# Side-chain substitutions in a minibinder for the 6-N-hydroxylaminopurine resistance protein

The target was the bacterial 6-N-hydroxylaminopurine resistance protein.

Target sequence: MSRTDSNGMNAEVVAVCTSTGGVPKHPVDWAEVRADGLVGDGHDHEKHRRPHRAVCIQDVELLEELRAEGFAVAPGVIGENLTVRGLHVQKAAPGDRLQFDGGPLLELSEPRKPCYVLDKIDARLQAAVAGRCGYLARVIEPGRLYAGQQISLTRAAGGVHT

Starting binder sequence: MDRREAFREAVRSPGAREEARRILERALAEARRVEDPANAWAVYELAFGGLRRESPEAARAIGVDGEPDEPPPLKDLREYWEYLLEILDE

In silico complex, binder last:
């Protein structure tokens, strides 16, 4: 069942992304992560009341697929805070945890649903990312995120995976 | 279907276009005065509630004919309504 090469030493942060609004976001050198999300990421105070949606994560492999489908997307463009490689976050389950080496501990909460605001990026984008729009996470332990950071995935105990 | 094209089609007639414009411009004007995110739901309803009542084809075309479980940040809403207004001017 589990694939160690997809969940082990191969998983890493490709980009850490913030913006003054929601979308698009842009890569930054690093960001501190706290219970309410990335420091420097634009949000109204409603995000402080939604800790299970503190961080948005997307696979770079999905962005590569979207580019092959004709979309002009890059890390952060569809609104993710963390662009990752080798994780395949869309196949995860609520309760799975991501330990970033020397950094935060995140817990996956729910799949991200695309929002109509993506239409201003590309009107076809909502349909293109349906069912593969990434995953939301809460922050269990704060820390610093940066590109190249290694990621370890731990499956939820007794969980219904795959 | 391309949601931009669906919206343009839903407001093709001059009457439908003018009605959608009025609703969105009123909501955008209110959104620019609102500084407190706690009022985001009221401004959201002014725009999308207005579309659902007065221009249901437009609301369906852009996927706001139902309610989301949380509105986007107010900045994203303003930018999205500006985007829709640009379509109306095309």
């Amino acid at each position: 069942m589990s694939r160690t090469d997809s969940n082990g030493m191969n998983a890493e942060v490709v980009a850490v992304c913030t913006s003054t609004g929601g979308v698009p976001k842009h890569p930054v050198d690093w960001a501190e992560v706290r219970a309410d999300g990335l420091v420097g990421d634009g949000h109204d105070h409603e995000k402080h009341r939604r800790p299970h949606r503190a961080v948005c994560i997307q696979d770079v492999e999905l962005l590569e697929e979207l580019r092959a489908e004709g979309f002009a997307v890059a890390p952060g463009v569809i609104g993710e805070n963390l662009t990752v490689r080798g994780l395949h976050v869309q196949k995860a389950a609520p309760g799975d945890r991501l330990q970033f080496d020397g950094g935060p501990l995140l817990e996956l909460s729910e799949p991200r649903k695309p929002c109509y605001v993506l239409d201003k990026i590309d009107a076809r984008l909502q349909a293109a990312v349906a069912g593969r729009c990434g995953y939301l996470a809460r922050v269990i332990e704060p820390g610093r995120l940066y590109a190249g950071q290694q990621i370890s995935l731990t499956r939820a105990a007794g969980g219904v995976h795959t | 279907m391309d949601r931009r094209e669906a919206f343009r089609e839903a407001v093709r007639s001059p009457g439908a276009r003018e009605e959608a414009r009025r609703i969105l411009e009123r909501a955008l004007a209110e959104a620019r005065r609102v500084e407190d995110p706690a009022n985001a739901w009221a401004v959201y309803e002014l725009a999308f509630g207005g579309l659902r009542r007065e221009s249901p084809e437009a609301a369906r075309a852009i996927g706001v004919d139902g309610e989301p479980d949380e509105p986007p940040p107010l900045k994203d809403l303003r930018e999205y309504w500006e985007y829709l207004l640009e379509i109306l001017d095309e």

All structures and outcomes described here were computed, and none was measured in an assay.

## The binder's N-terminus

The first mutant changed R to S at position 3, in binder helix 1, where the arginine had rested against target D119 and Q126. Taken on its own, the substitution appeared to favor predicted binding by a wide margin, and the mutant became the template, the design on which further substitutions were made.

The serine hydrogen-bonded to target D119 and the backbone of A123, and the main chains paired there too. The binder shifted, giving up a salt bridge from its E79 to target K120 while gaining Y44 packing and an I62 backbone hydrogen bond at target Y116. A small polar residue probably allowed a closer approach than arginine had.

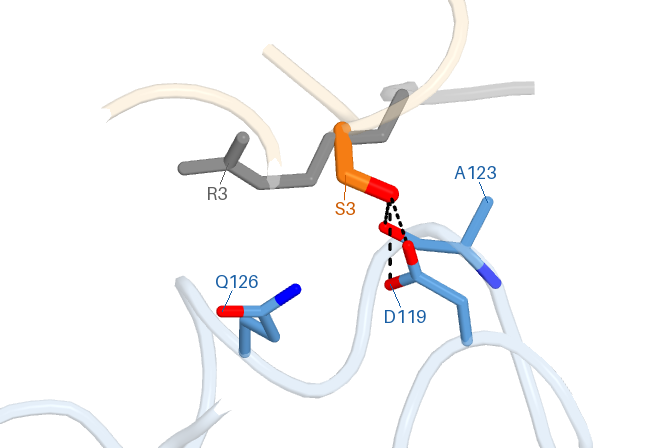
R to S at position 3 beside target D119, A123 and Q126, with the old side chain gray, the new one orange and target residues blue. In every panel, a dashed line is a polar contact in that particular model; some don't hold up in repeat predictions, and the text doesn't count them.

## The long loop and neighboring helices

The next mutant combined P to S at position 73 with Y to F at position 80. The loop proline had touched target G21 and H43, while the helix 5 tyrosine had packed against Y116 and D119 and hydrogen-bonded to D119. This pair tended to worsen predicted binding severely.

F80 kept the packing but lacked the hydroxyl for the hydrogen bond, and S73 retained only target G21. The binder moved, and its I62 lost the backbone bond to target Y116. Either substitution could have been responsible.

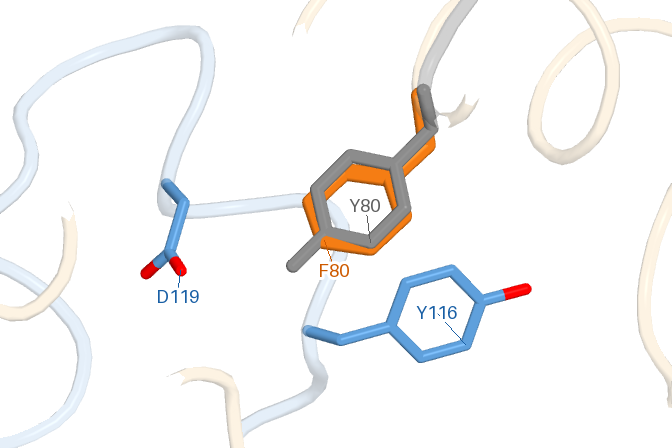
Y to F at position 80, with target Y116 and D119.

D to L at position 2 was then paired with E to D at position 70. Binder D2 had lain against target A123 and R124, and E70 had only grazed E46 and Y116. The sequence containing both was predicted to bind far more loosely.

D70 gained a salt bridge to target R50, but L2 kept only R124, and in the shifted pose binder S3 lost its bonds to A123. The new ion pair apparently could not offset the disturbance at the N-terminus.

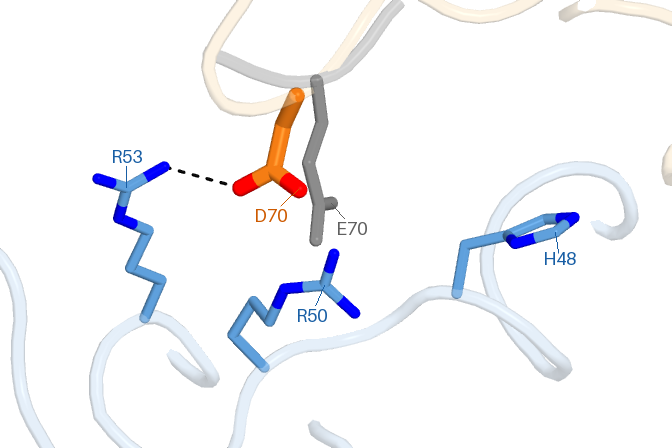
E to D at position 70 near target H48, R50 and R53, with the old binder overlaid on the new pose.

Another mutant joined W to Y at position 41, in helix 3, to Y to F at position 80. The tryptophan had brushed target R50, and the tyrosine had contacted Y116 and D119. Predicted affinity was badly compromised.

No reliable bound arrangement emerged. Both mutants carrying F80 had now fared poorly, suggesting a role for the tyrosine hydroxyl, although neither isolated it.

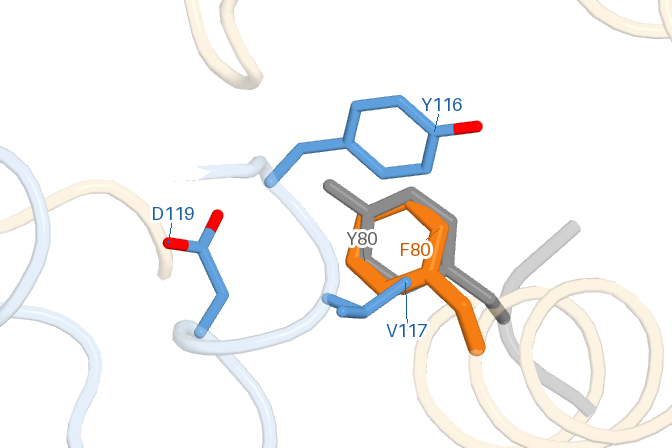
Y to F at position 80, with target Y116, V117 and D119.

P to V at position 73 was tested alone, replacing the proline that lay against target G21 and H43. For this variant, the computed strength of binding shrank sharply.

The valine touched only G21. In the altered pose, binder D69 formed a salt bridge with target K113 but approached the like-charged E110, and binder I62 and P72 lost their contacts with target Y116. Proline restricts the backbone, and this template may have relied on that stiffness to position the loop.

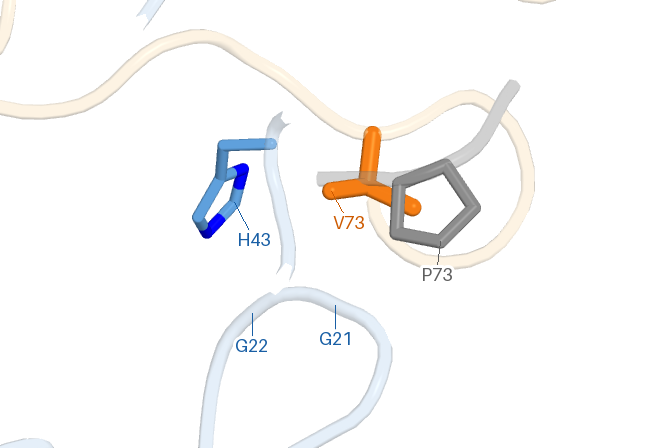
P to V at position 73, with target G21, G22 and H43.

## Helix 1 and the segment from helix 4 into the loop

S to G at position 3 replaced the residue that hydrogen-bonded to target D119 and A123. By itself, this substitution appeared to disfavor predicted binding strongly.

The complex could not be modelled with confidence. Glycine lacks a hydroxyl and loosens a helix, so small size alone was probably insufficient here.

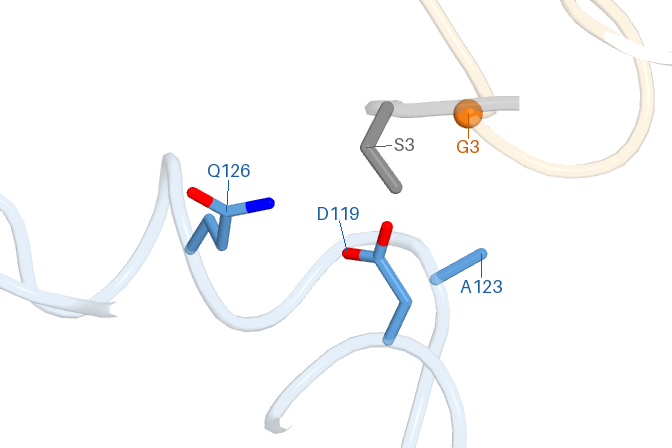
S to G at position 3, with target D119, A123 and Q126.

Consider next G to M at position 63 with P to A at position 68. The glycine had skimmed target P114, C115, Y116 and Q126, and the proline's backbone had hydrogen-bonded to R50. Together, the substitutions tended to weaken predicted binding greatly.

No dependable pose remained. Methionine may have crowded a close approach, or alanine may have relaxed the loop.

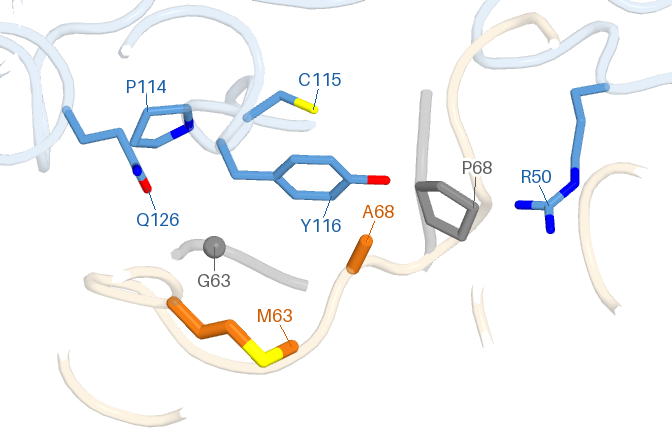
G to M at position 63 and P to A at position 68, with target R50, P114, C115, Y116 and Q126.

I to K at position 62 accompanied D to H at position 69. The backbone of I62, in helix 4, had hydrogen-bonded to target Y116 and Q126, while D69 had formed salt bridges with R53 and R112. This sequence was expected to bind much more loosely.

Its placement was uncertain. Removing an acid and adding a base plausibly worked against a target surface rich in arginine.

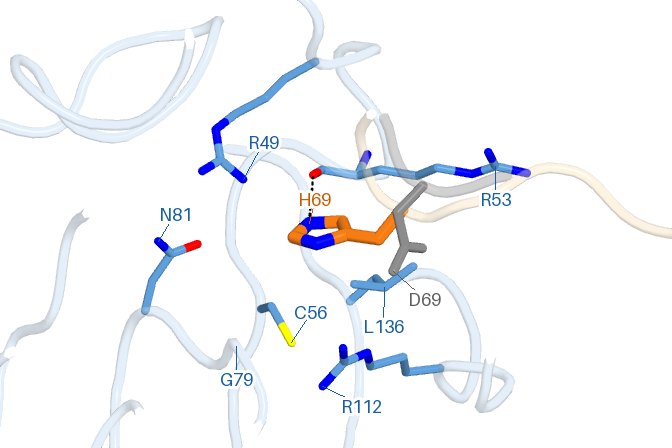
D to H at position 69, with target R49, R53, C56, G79, N81, R112 and L136.

G to Y at position 66 was combined with E to H at position 67. The glycine had made no lasting target contact, whereas the glutamate had packed against target R50 and formed a salt bridge with it. Predicted affinity fell steeply.

No convincing complex was obtained. The loss of negative charge was one possible cause, and a bulky ring in place of a flexible glycine was another.

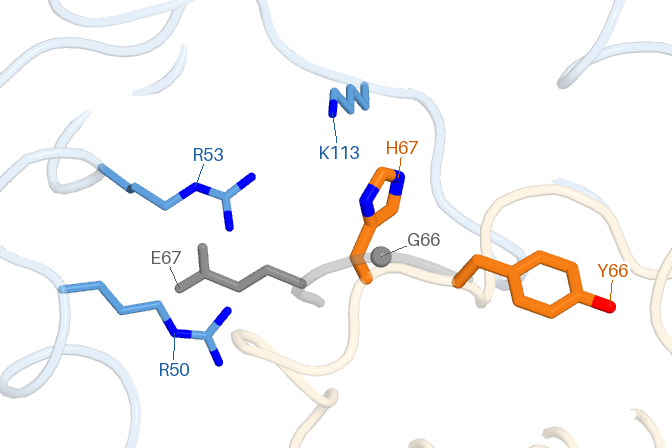
E to H at position 67 and G to Y at position 66, with target R50, R53 and K113.

## The loop and helix 5

The next mutant carried P to D at position 71 and Y to I at position 83. The proline had rested on target E46, and the helix 5 tyrosine had scarcely reached A123. For this variant, the predicted strength of binding persisted at about the same level, and the template was kept.

D71 made only glancing contact with target G21, G22, H43 and R49, and I83 made no steady contact. Binder E70 gained packing on target V117, while binder D69 lost its salt bridge to R53. These changes may have balanced out.

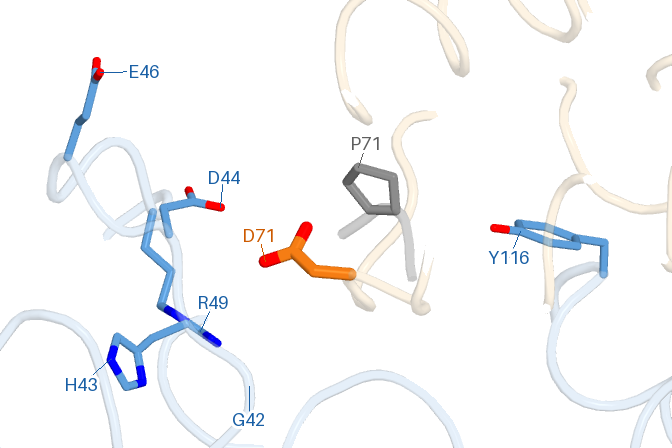
P to D at position 71, with target G42, H43, D44, E46, R49 and Y116.

P to E at position 71 was paired with L to A at position 77, in helix 5. The old residues had packed against target E46 and Y116, respectively. Taken together, the substitutions appeared to disfavor predicted binding plainly.

E71 barely reached those target residues, and A77 only grazed Y116. The pose shifted, separating binder Y44 and I62 from target Y116 and binder E67 from its salt bridge with R50. Thinner hydrophobic cover on Y116 was a likely cost, although E71 could have contributed.

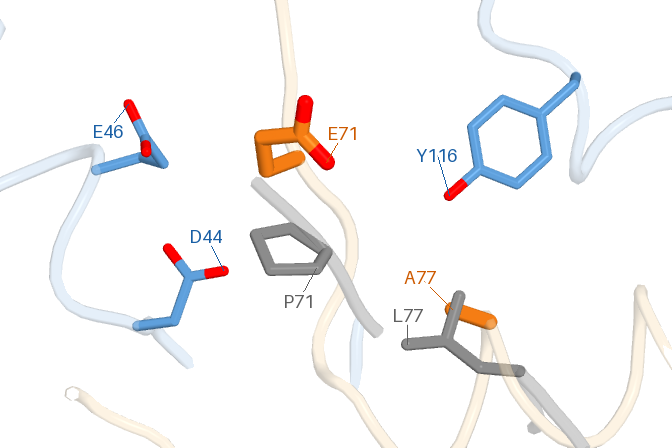
P to E at position 71 and L to A at position 77, with target D44, E46 and Y116.

V to I at position 64 came with D to H at position 65. The valine had packed on target Y116, and the aspartate had formed a salt bridge with K113. This combination tended to worsen computed binding drastically.

I64 still touched Y116, though binder P72 no longer did. H65 lay against target K113 and hydrogen-bonded to the P114 backbone, which probably made a poor exchange for the salt bridge. The isoleucine's share was unresolved.

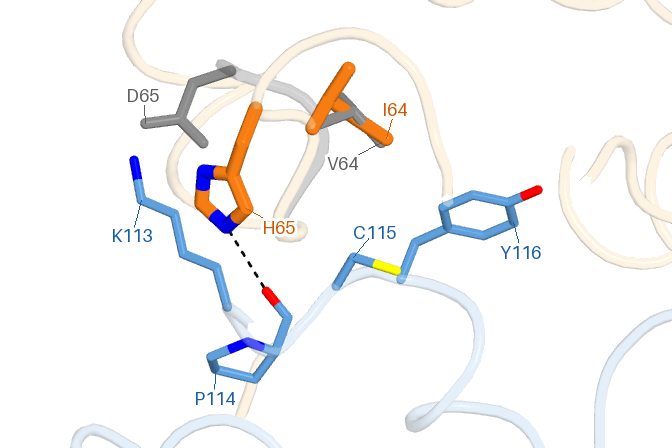
D to H at position 65 and V to I at position 64, with target K113, P114, C115 and Y116.

## Helices 1 and 3 with the loop

S to I at position 3 was combined with D to Y at position 69. The serine had hydrogen-bonded to target D119 and A123, and the aspartate had paired with R53 and R112. The sequence containing both was predicted to bind far less tightly.

The model found no trustworthy pose. Isoleucine has no hydroxyl and tyrosine no negative charge, so either could have undone a polar anchor.

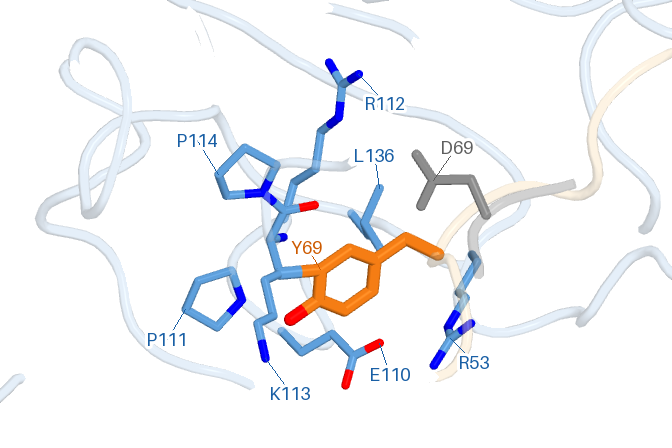
D to Y at position 69, with target R53, E110, P111, R112, K113, P114 and L136.

G to N at position 63 altered only the glycine that lay lightly against target P114, C115, Y116 and Q126. Predicted affinity was heavily compromised.

As with methionine here, no confident placement resulted. This position probably needed glycine's lack of a side chain or its unusual backbone angles.

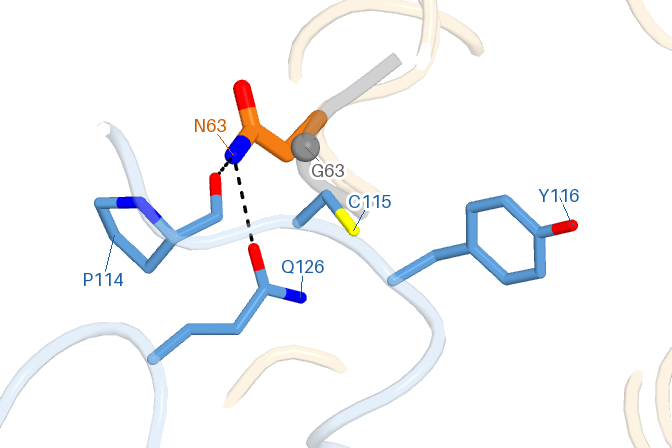
G to N at position 63, with target P114, C115, Y116 and Q126.

A to V at position 40, in helix 3, accompanied E to V at position 67. The alanine had just reached target E46, and the glutamate had formed a salt bridge with R50. For this variant, the expected strength of binding dropped greatly.

The pose was again unresolved. Both replacements of binder E67 had removed its charge and fared badly, consistent with a useful salt bridge, but each had come with a second substitution.

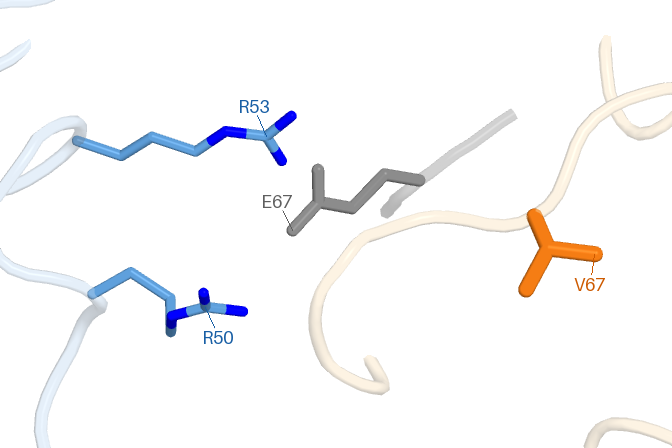
E to V at position 67, with target R50 and R53.

R to W at position 4 was paired with P to D at position 37. The helix 1 arginine had hardly touched target A123, and the helix 3 proline had packed on H45. Taken as a pair, they appeared to favor predicted binding clearly, and this mutant became the template.

W4 packed against target D119 and A123, and D37 against H43. Binder S3 added a hydrogen bond to target Q126, and binder E70 one to the H43 backbone. The broad indole ring may have reinforced the N-terminal contact, although the gain could not be assigned to either substitution.

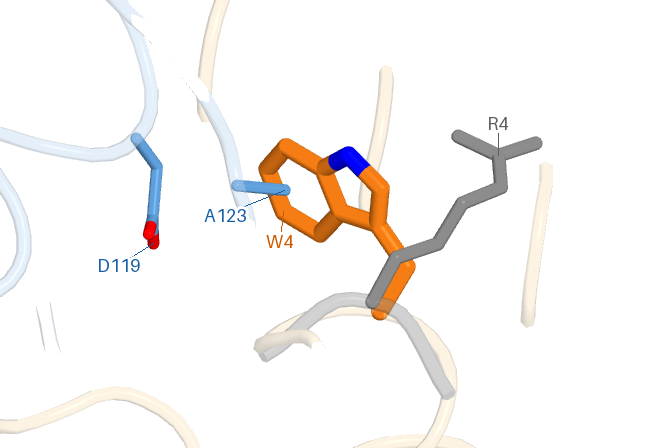
R to W at position 4, with target D119 and A123.

On this template, consider P to D at position 71 with P to V at position 73. P71 had brushed target G22, H43 and Y116, and P73 had packed on G21 and H43. The pair tended to improve predicted binding plainly, and both substitutions were kept.

D71 settled against target G42, H43 and D44, hydrogen-bonding to the backbones of G22, H43 and D44, while V73 touched G21. Binder E70 lost its bond to target H43 but gained a salt bridge with K25, and binder P72 left target Y116.

Earlier, V73 alone had been very unfavorable and D71 had belonged to a neutral pair. Removing both prolines perhaps let the loop adopt a new shape secured by D71, though W4 and D37 may also have been needed.

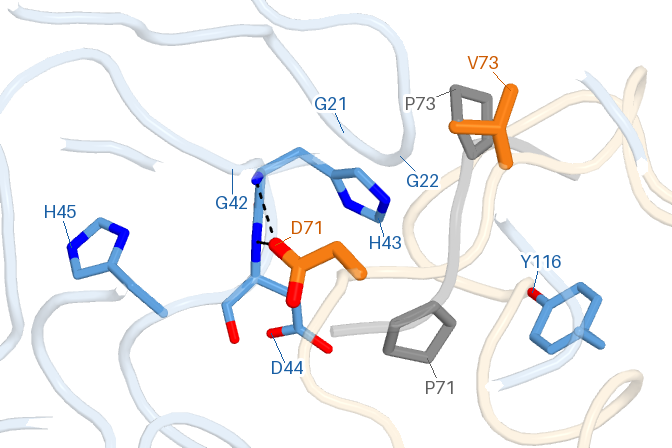
P to D at position 71 and P to V at position 73, with target G21, G22, G42, H43, D44, H45 and Y116.

## The complete interface

This last mutant was the best overall, with a confidently modelled interface and far stronger predicted binding than the starting design. It carried S3, W4, D37, D71 and V73.

Final binder sequence: MDSWEAFREAVRSPGAREEARRILERALAEARRVEDDANAWAVYELAFGGLRRESPEAARAIGVDGEPDEDPVLKDLREYWEYLLEILDE

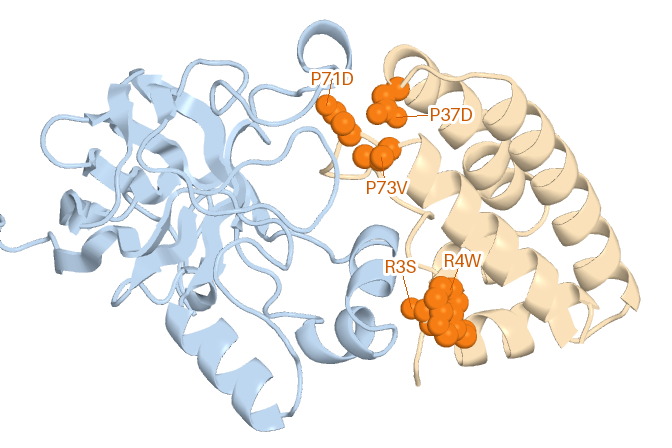
The final complex, with the target pale blue, the binder pale orange and side chains that differ from the start shown as orange spheres.

The predictions favored a small hydrogen-bonding residue at binder position 3, facing target D119, A123 and Q126, with serine far ahead of arginine or glycine. Around target Y116 they favored hydrophobic packing from binder Y44, F48, V64, L77 and Y80, with G63 left free of a side chain and the Y80 hydroxyl available to target D119.

The favored loop was acidic, with binder D65, E67, D69 and E70 meeting target K113, R50, R112 and K25, respectively. Binder W4 with D37, and D71 with V73, were supported only as pairs, and most evidence for the loop acids also came from double mutants. The changes to avoid, by these predictions, were losing the position 3 hydroxyl, enlarging position 63, neutralizing the loop acids, thinning the packing on target Y116, and replacing binder P73 without supporting substitutions.